Mutating a nanobody against Bud emergence protein 1

The target was Bud emergence protein 1 from Saccharomycetales, possibly a single domain of it: GPLGSLYAIVLYDFKAEKADELTTYVGENLFICAHHNCEWFIAKPIGRLGGPGLVPVGFVSIIDIATGYATGNDVIEDIKSVNLPTVQEWKSNIARYKASNISLGSVE

The starting nanobody, numbered sequentially like the target rather than by an antibody scheme, was: DVQLQESGGGLVQAGGSLRLSCAASGSTSRIYRVGWWRQAPGKEREFVARINTAGDTELADSVKGRFTISIDSAENTLALQMNRLKPEDTAVYYCFARGPTKYWGQGTQVTVSS

Predicted starting complex, target first:
Amino acid sequence: GPLGSLYAIVLYDFKAEKADELTTYVGENLFICAHHNCEWFIAKPIGRLGGPGLVPVGFVSIIDIATGYATGNDVIEDIKSVNLPTVQEWKSNIARYKASNISLGSVE
Amino acid sequence: DVQLQESGGGLVQAGGSLRLSCAASGSTSRIYRVGWWRQAPGKEREFVARINTAGDTELADSVKGRFTISIDSAENTLALQMNRLKPEDTAVYYCFARGPTKYWGQGTQVTVSS
């Protein structure tokens, strides 16, 4: 299937306390790119500039885009359902993408 | 609601060690960061150490190299290992938890004699 990602809505305001965290507000929609130990998500806001940054998993509800309702699943189930990468895997994929694009200028 | 209970405080000689523990009960599923603050007589409460649920730690400069913070996920407890204690470490130590709101324990006294 496609690269793992999730869609979420923010349940509680979260104010970033570190540079790698993303401040988010109740009712915002987020695109979820990765997880850290199933405890934090790397997220990007939808509809505004910002991120990517860390948000606690307990501060969001994962949305089934087909129904528009919360999945109602345990966070581990949602992570597994789309094969959401770890932060390390996500960063590694970005690094490989950049390296492959650099080779486009090579003489064959 | 979240309730925090500290243990492990007491009297220790300078150079000694203590291990503080904090047990959390109640609605803990949304706690994302926990830590320790301390307050000496006549002073404002000051930061000691914190750890998020992903394991990232931060310690105050005055305790780096001497104190270690950890979470025991099997026992659902927060610990502070305090080594090479100094009289300046004498204070009431408070467990702190951060979720949608902030939660504080009642505190445990640590007294370091010279």
């Amino acid at each position: 299937g496609p690269l793992g990602s999730l869609y979420a809505i923010v349940l509680y305001d979260f104010k970033a306390e570190k540079a790698d965290e993303l401040t988010t507000y109740v009712g915002e929609n987020l695109f979820i790119c990765a997880h850290h130990n199933c405890e934090w998500f790397i997220a990007k806001p939808i509809g505004r500039l910002g991120g990517p940054g860390l948000v606690p998993v307990g501060f969001v509800s994962i949305i089934d885009i087909a129904t528009g309702y919360a999945t109602g699943n345990d966070v581990i189930e949602d992570i597994k359902s789309v094969n959401l990468p770890t932060v390390q895997e996500w960063k590694s994929n970005i690094a490989r993408y950049k390296a492959s694009n650099i080779s486009l200028g090579s003489v064959e | 609601d979240v309730q925090l209970q500290e243990s492990g405080g007491g009297l220790v000689q300078a150079g000694g060690s203590l291990r503080l523990s904090c047990a959390a009960s109640g609605s803990t599923s949304r706690i994302y960061r926990v830590g320790w603050w301390r307050q000496a007589p006549g002073k404002e409460r000051e930061f000691v150490a914190r750890i998020n649920t992903a394991g990232d730690t931060e310690l105050a400069d005055s305790v780096k190299g001497r104190f270690t913070i950890s979470i025991d996920s099997a026992e659902n407890t927060l610990a502070l290992q305090m080594n090479r204690l100094k009289p300046e470490d004498t204070a009431v130590y408070y467990c702190f938890a951060r979720g949608p709101t902030k939660y504080w324990g009642q505190g445990t006294q640590v007294t370091v004699s010279s």

All structures and outcomes here were computed, and none was verified by experiment.

The first variant combined p.Arg30Val in CDR1 with p.Ala54Leu in CDR2. Arg30 had packed against target Tyr12 and Gly58 and hydrogen-bonded to both, while Ala54 lay against target His36 and Trp40 and made backbone hydrogen bonds to His36 and Asn37. The variant was predicted to bind more weakly, so the starting design remained the current lead. Val30 only grazed the target, and Leu54 kept the packing without the hydrogen bonds. Either loss could have been responsible.

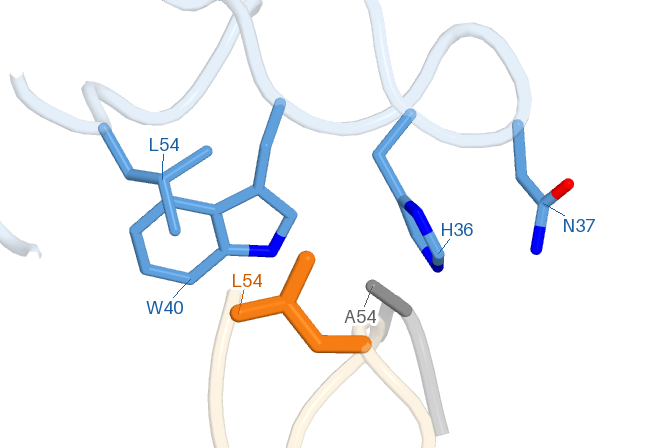
The p.Ala54Leu mutation near target His36, Asn37 and Trp40, with the old side chain gray, the new one orange and target residues blue. Each close-up shows one of several predicted models, with close polar atoms joined by dashes; a bond that most other predictions lack is treated as absent in the text.

Next, p.Arg30Trp was paired with p.Arg33Lys, also in CDR1, where Arg33 had formed salt bridges with target Glu17 and Glu21. This variant fell far behind in the prediction, and no reliable binding pose emerged. Lysine keeps the charge but lacks arginine's broad, forked tip and may have failed to span both glutamates, although the bulky Trp30 could equally have been at fault.

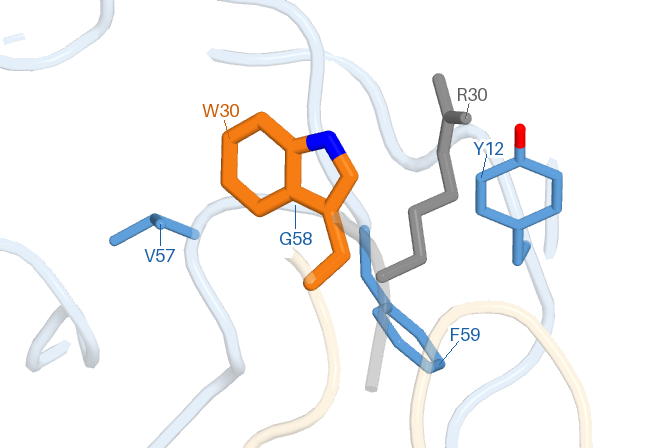
The p.Arg30Trp mutation beside target Tyr12, Gly58 and Phe59.

On its own, p.Arg33Ala removed the side chain bridging those two glutamates. It was predicted to destabilize the complex severely, leaving the nanobody's placement uncertain. This suggested that the paired salt bridges were a main anchor.

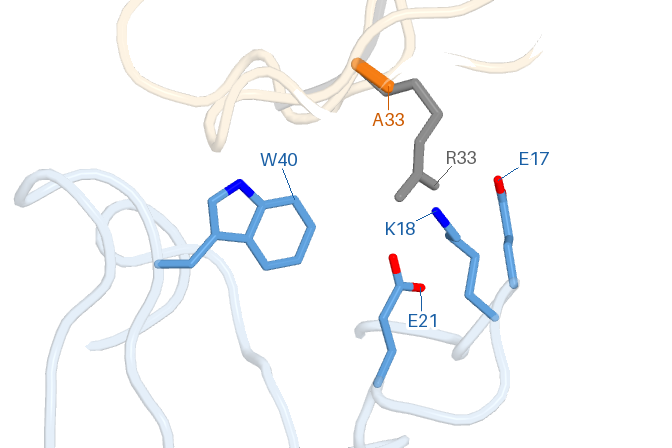
The p.Arg33Ala variant laid onto the earlier design's pose, near target Glu17 and Glu21.

The mutation p.Tyr32Val altered a CDR1 residue nestled among target Phe14, Trp40, Pro56 and Phe59. The result was a far poorer predicted binder with no dependable pose. A short, branched valine probably could not fill a hydrophobic pocket suited to a flat aromatic ring.

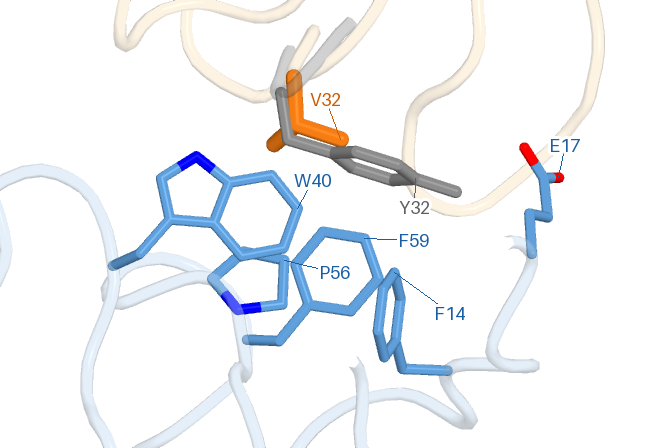
The p.Tyr32Val mutation among target Phe14, Trp40, Pro56 and Phe59.

In CDR2, p.Glu58Asp shortened a side chain that had no consistent contact with the target. The variant outperformed the starting design in silico and became the current lead. Asp58 formed a salt bridge with target Lys18, as did the binder's nearby Asp56. With the charge unchanged, the benefit probably came from better placement of the carboxylate.

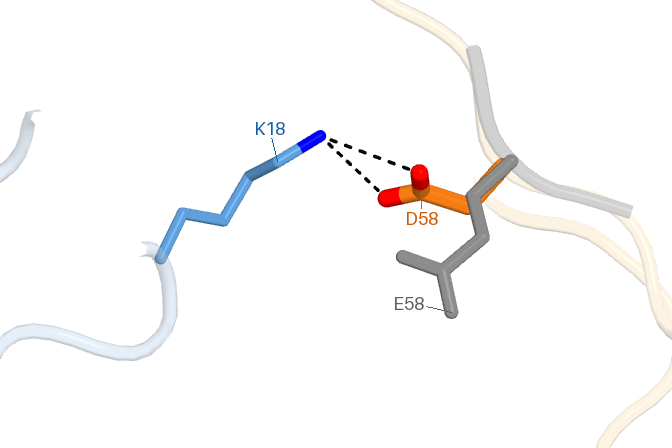
The p.Glu58Asp mutation and target Lys18.

The following variant added p.Arg50Lys in CDR2 and p.Gly99Lys in CDR3. Arg50 had formed a salt bridge with target Glu17, close to the like charge of Lys18, and Gly99 had just brushed target Phe59. Predicted binding was much weaker, and the pose could not be trusted. Lys50 may have reached Glu17 poorly, or Lys99 may have crowded the interface.

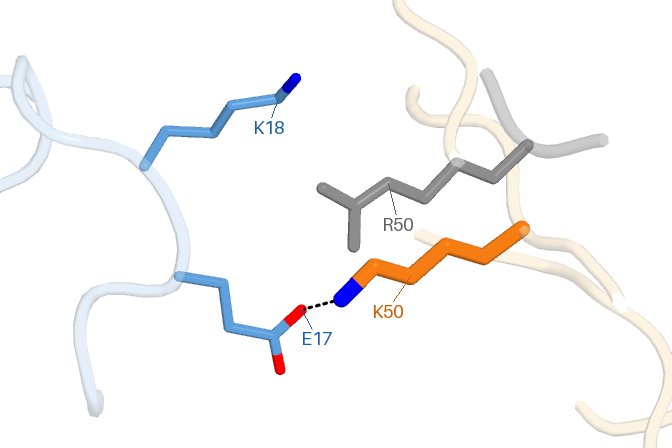
The p.Arg50Lys mutation near target Glu17 and Lys18.

Two tyrosines entered CDR2 through p.Thr53Tyr and p.Asp56Tyr. Thr53 had rested on target Glu39 and hydrogen-bonded to Trp40, while Asp56 had paired with Lys18. The variant underperformed badly in silico and yielded no convincing complex. Large rings had replaced two small polar groups, so either crowding or lost polar bonds could explain the result.

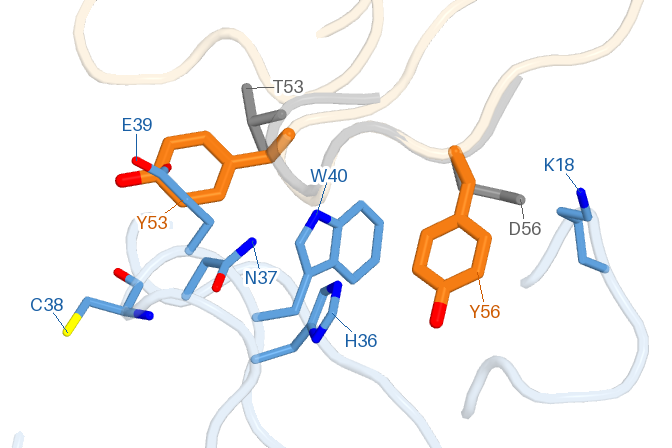
The p.Thr53Tyr and p.Asp56Tyr variant laid onto the earlier design's pose, near target Lys18, Glu39 and Trp40.

Another variant joined p.Ala54His to p.Pro100Ile. In the current lead, Ala54 touched target His36 and bonded to it through the backbone, and Pro100 in CDR3 lay against target Tyr12 and Phe59. The pair came out behind in the prediction. His54 gained a hydrogen bond to target Glu21 and packed against His36, Trp40 and Leu54, but its backbone bond disappeared, and Ile100 lost Phe59. Binder Asn52 and Thr53 also lost packing, so the new contacts apparently did not repay the disturbance.

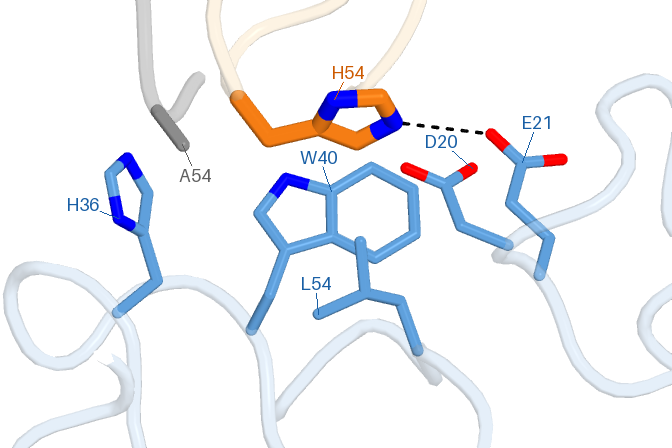
The p.Ala54His mutation near target Glu21, His36, Trp40 and Leu54.

With p.Arg50Ser, the side chain paired with target Glu17 became small and neutral. This was a poorer predicted binder than the current lead. Ser50 made no lasting contact, and binder Asp56 lost its bridge to Lys18. The binder's Arg98 paired with Glu17 instead, which seemingly did not compensate in full.

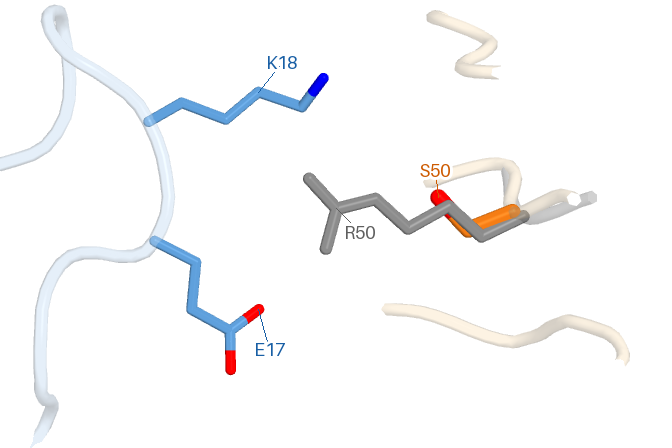
The p.Arg50Ser mutation near target Glu17 and Lys18.

The mutation p.Arg30Glu reversed the charge of the residue lying against target Tyr12 and Gly58. The variant was predicted to bind more weakly. Glu30 still packed against and hydrogen-bonded to Tyr12 but lost Gly58 entirely. Arginine's length and its ability to donate a hydrogen bond to the target backbone probably mattered here.

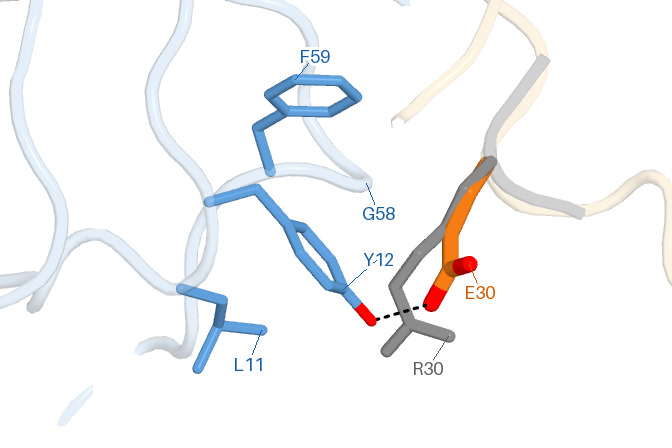
The p.Arg30Glu mutation beside target Tyr12 and Gly58.

In p.Thr53Val, a methyl group replaced the hydroxyl of the residue touching target Glu39 and Trp40. The change was predicted to destabilize the complex greatly. Val53 still rested on Glu39, and binder Ala54 gained a backbone bond to that residue, but the hydrogen bond to Trp40 and the bridge from Asp56 to Lys18 were gone. Because valine and threonine are almost the same shape, the hydroxyl was the likely key.

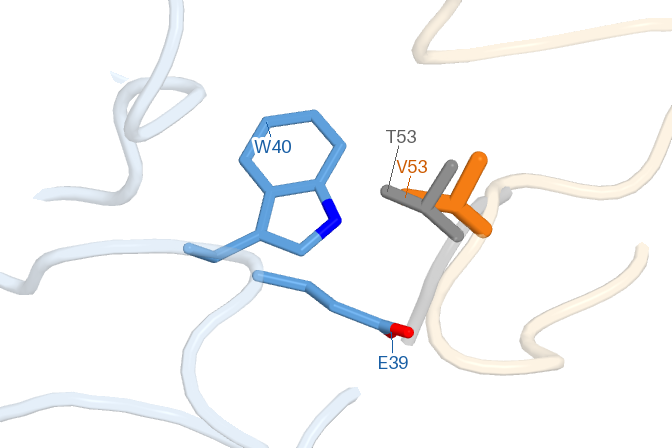
The p.Thr53Val mutation beside target Glu39 and Trp40.

Next, p.Asp56Asn neutralized one of the binder's two partners for target Lys18. The variant underperformed the current lead in silico. Asn56 still reached the lysine, but through a hydrogen bond rather than a salt bridge, implying that the charge itself contributed.

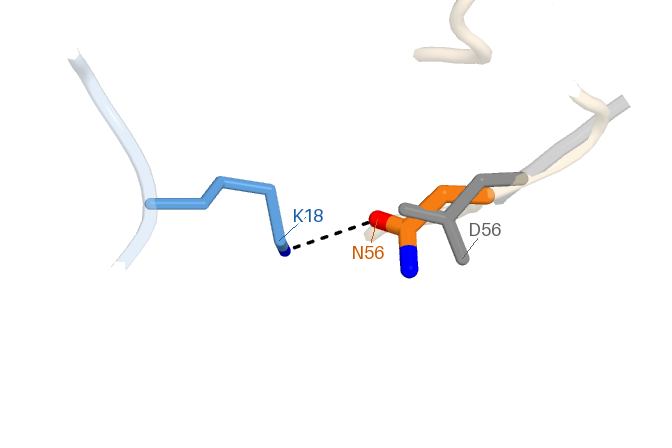
The p.Asp56Asn mutation and target Lys18.

The mutation p.Arg33Glu put a negative charge in place of the arginine bridging target Glu17 and Glu21. Binding was predicted to be far weaker. Glu33 paired with target Lys18 instead, while binder Arg50, Asp56 and Asp58 all lost their salt bridges. Repulsion from the two glutamates probably reorganized the charged network, and a few new contacts elsewhere did not rescue it.

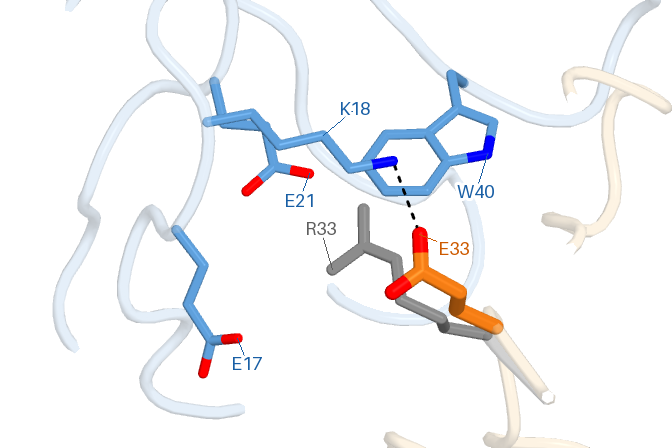
The p.Arg33Glu mutation near target Glu17, Lys18 and Glu21.

The next variant carried p.Asn52Asp in CDR2 and p.Thr101Ala in CDR3. Asn52 had packed against target Trp40, whereas Thr101 had no regular contact. The variant was predicted to bind more tightly and, retaining Asp58, became the current lead. Asp52 supplied a third salt bridge to target Lys18, despite lying near the like-charged Glu21, and Ala101 stayed clear of the target. The extra bridge was a plausible reason, but the two mutations were not tested separately on that background.

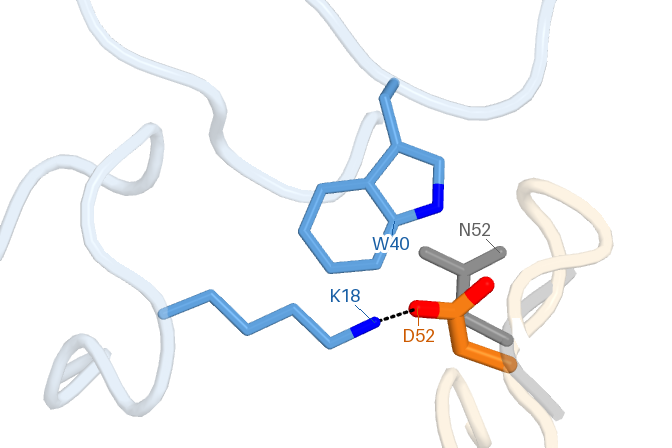
The p.Asn52Asp mutation near target Lys18 and Trp40.

On this design, p.Arg50His and p.Asp56Glu changed the residues paired with target Glu17 and Lys18, respectively. The variant came out behind in the prediction. Both new side chains merely skimmed Lys18, and both salt bridges were lost. Histidine is shorter than arginine and mostly uncharged, while glutamate's extra carbon may have misplaced its charge.

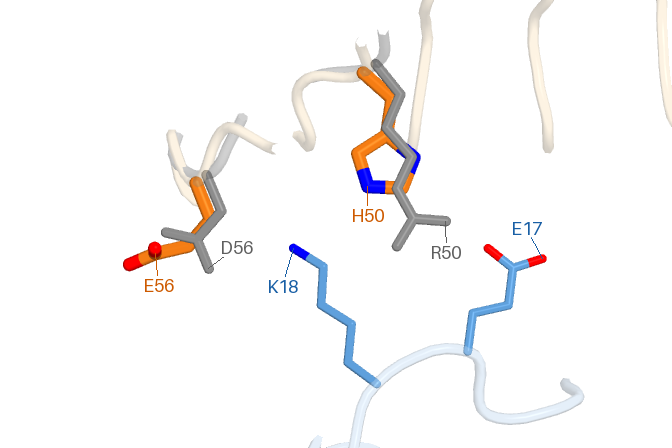
The p.Arg50His and p.Asp56Glu mutations near target Glu17 and Lys18.

The combination of p.Tyr32Ala and p.Gly99Asn changed the tyrosine in the target's aromatic pocket and the glycine at the edge of target Phe59. It was a much poorer predicted binder, lacking any credible pose. An emptied pocket would fit the earlier valine result, although Asn99 may also have contributed.

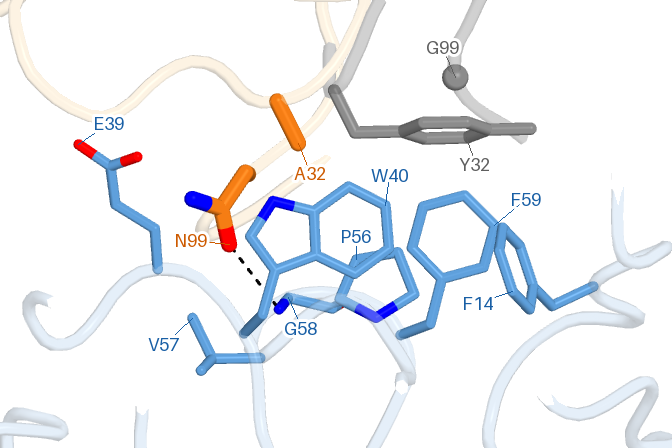
The p.Tyr32Ala and p.Gly99Asn mutations near target Phe14, Trp40, Pro56 and Phe59.

Then p.Tyr32Trp enlarged the ring in that pocket, while p.Asp52Asn reverted a partner of target Lys18. The variant underperformed by a wide margin in silico, and its pose was unresolved. Since earlier designs had docked with Asn52, suspicion fell mainly on an oversized tryptophan, though this was not isolated.

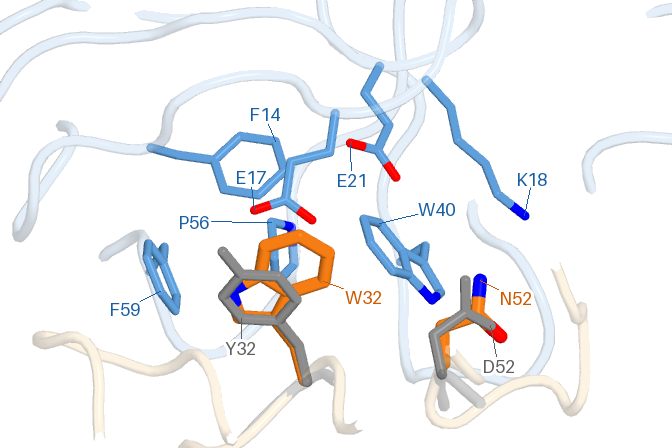
The p.Tyr32Trp and p.Asp52Asn mutations near target Phe14, Lys18, Trp40 and Phe59.

The mutation p.Tyr32Trp was also combined with p.Arg33Leu, altering both the pocket residue and the partner of target Glu17 and Glu21. Together they were predicted to destabilize the complex severely, and no trustworthy pose was found. Leucine cannot form salt bridges, which alone might have sufficed, so little more could be concluded about tryptophan.

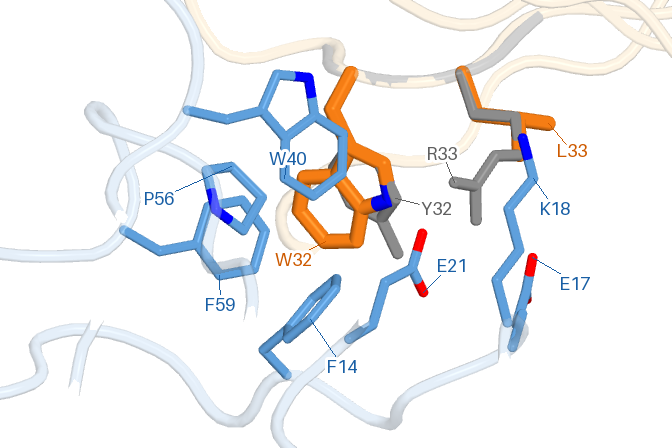
The p.Tyr32Trp and p.Arg33Leu variant laid onto the earlier design's pose, near target Glu17, Glu21, Trp40 and Phe59.

The best design overall carried p.Asn52Asp, p.Glu58Asp and p.Thr101Ala. It had a confidently modelled interface and was predicted to bind far more tightly than the starting nanobody.

Its sequence was: DVQLQESGGGLVQAGGSLRLSCAASGSTSRIYRVGWWRQAPGKEREFVARIDTAGDTDLADSVKGRFTISIDSAENTLALQMNRLKPEDTAVYYCFARGPAKYWGQGTQVTVSS

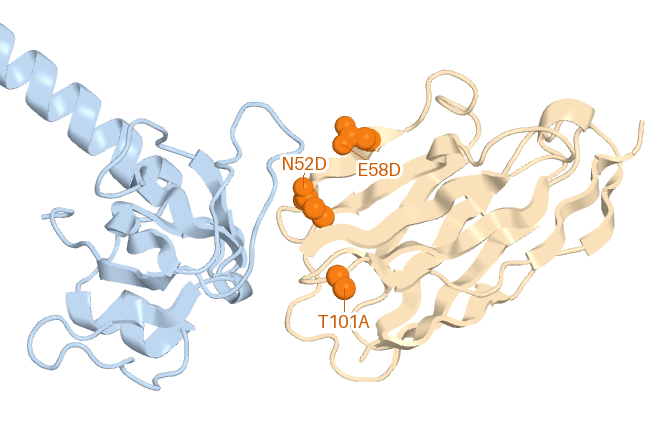
The whole final complex, with the target pale blue, the binder pale orange and side chains that differ from the start as orange spheres.

The predictions favored an aromatic anchor beside a precisely arranged set of charges. Binder position 32 was best served by tyrosine, set among target Phe14, Trp40, Pro56 and Phe59. Target Glu17 and Glu21 called for arginine at binder position 33, supported by Arg50 on Glu17, while target Lys18 favored short acidic side chains at binder positions 52, 56 and 58. Around this core, the binder's Thr53 offered a hydroxyl to target Trp40, Arg30 reached Tyr12 and the Gly58 backbone, Ala54 bonded through its backbone to His36, and Pro100 covered Tyr12 and Phe59.

The changes to avoid, according to the predictions, were above all shrinking Tyr32, replacing Arg33 or removing the Thr53 hydroxyl, followed by giving up the charge at binder positions 30, 50 or 56. Larger side chains at binder positions 32, 54 and 99 were also disfavored, although they were tested only alongside other mutations.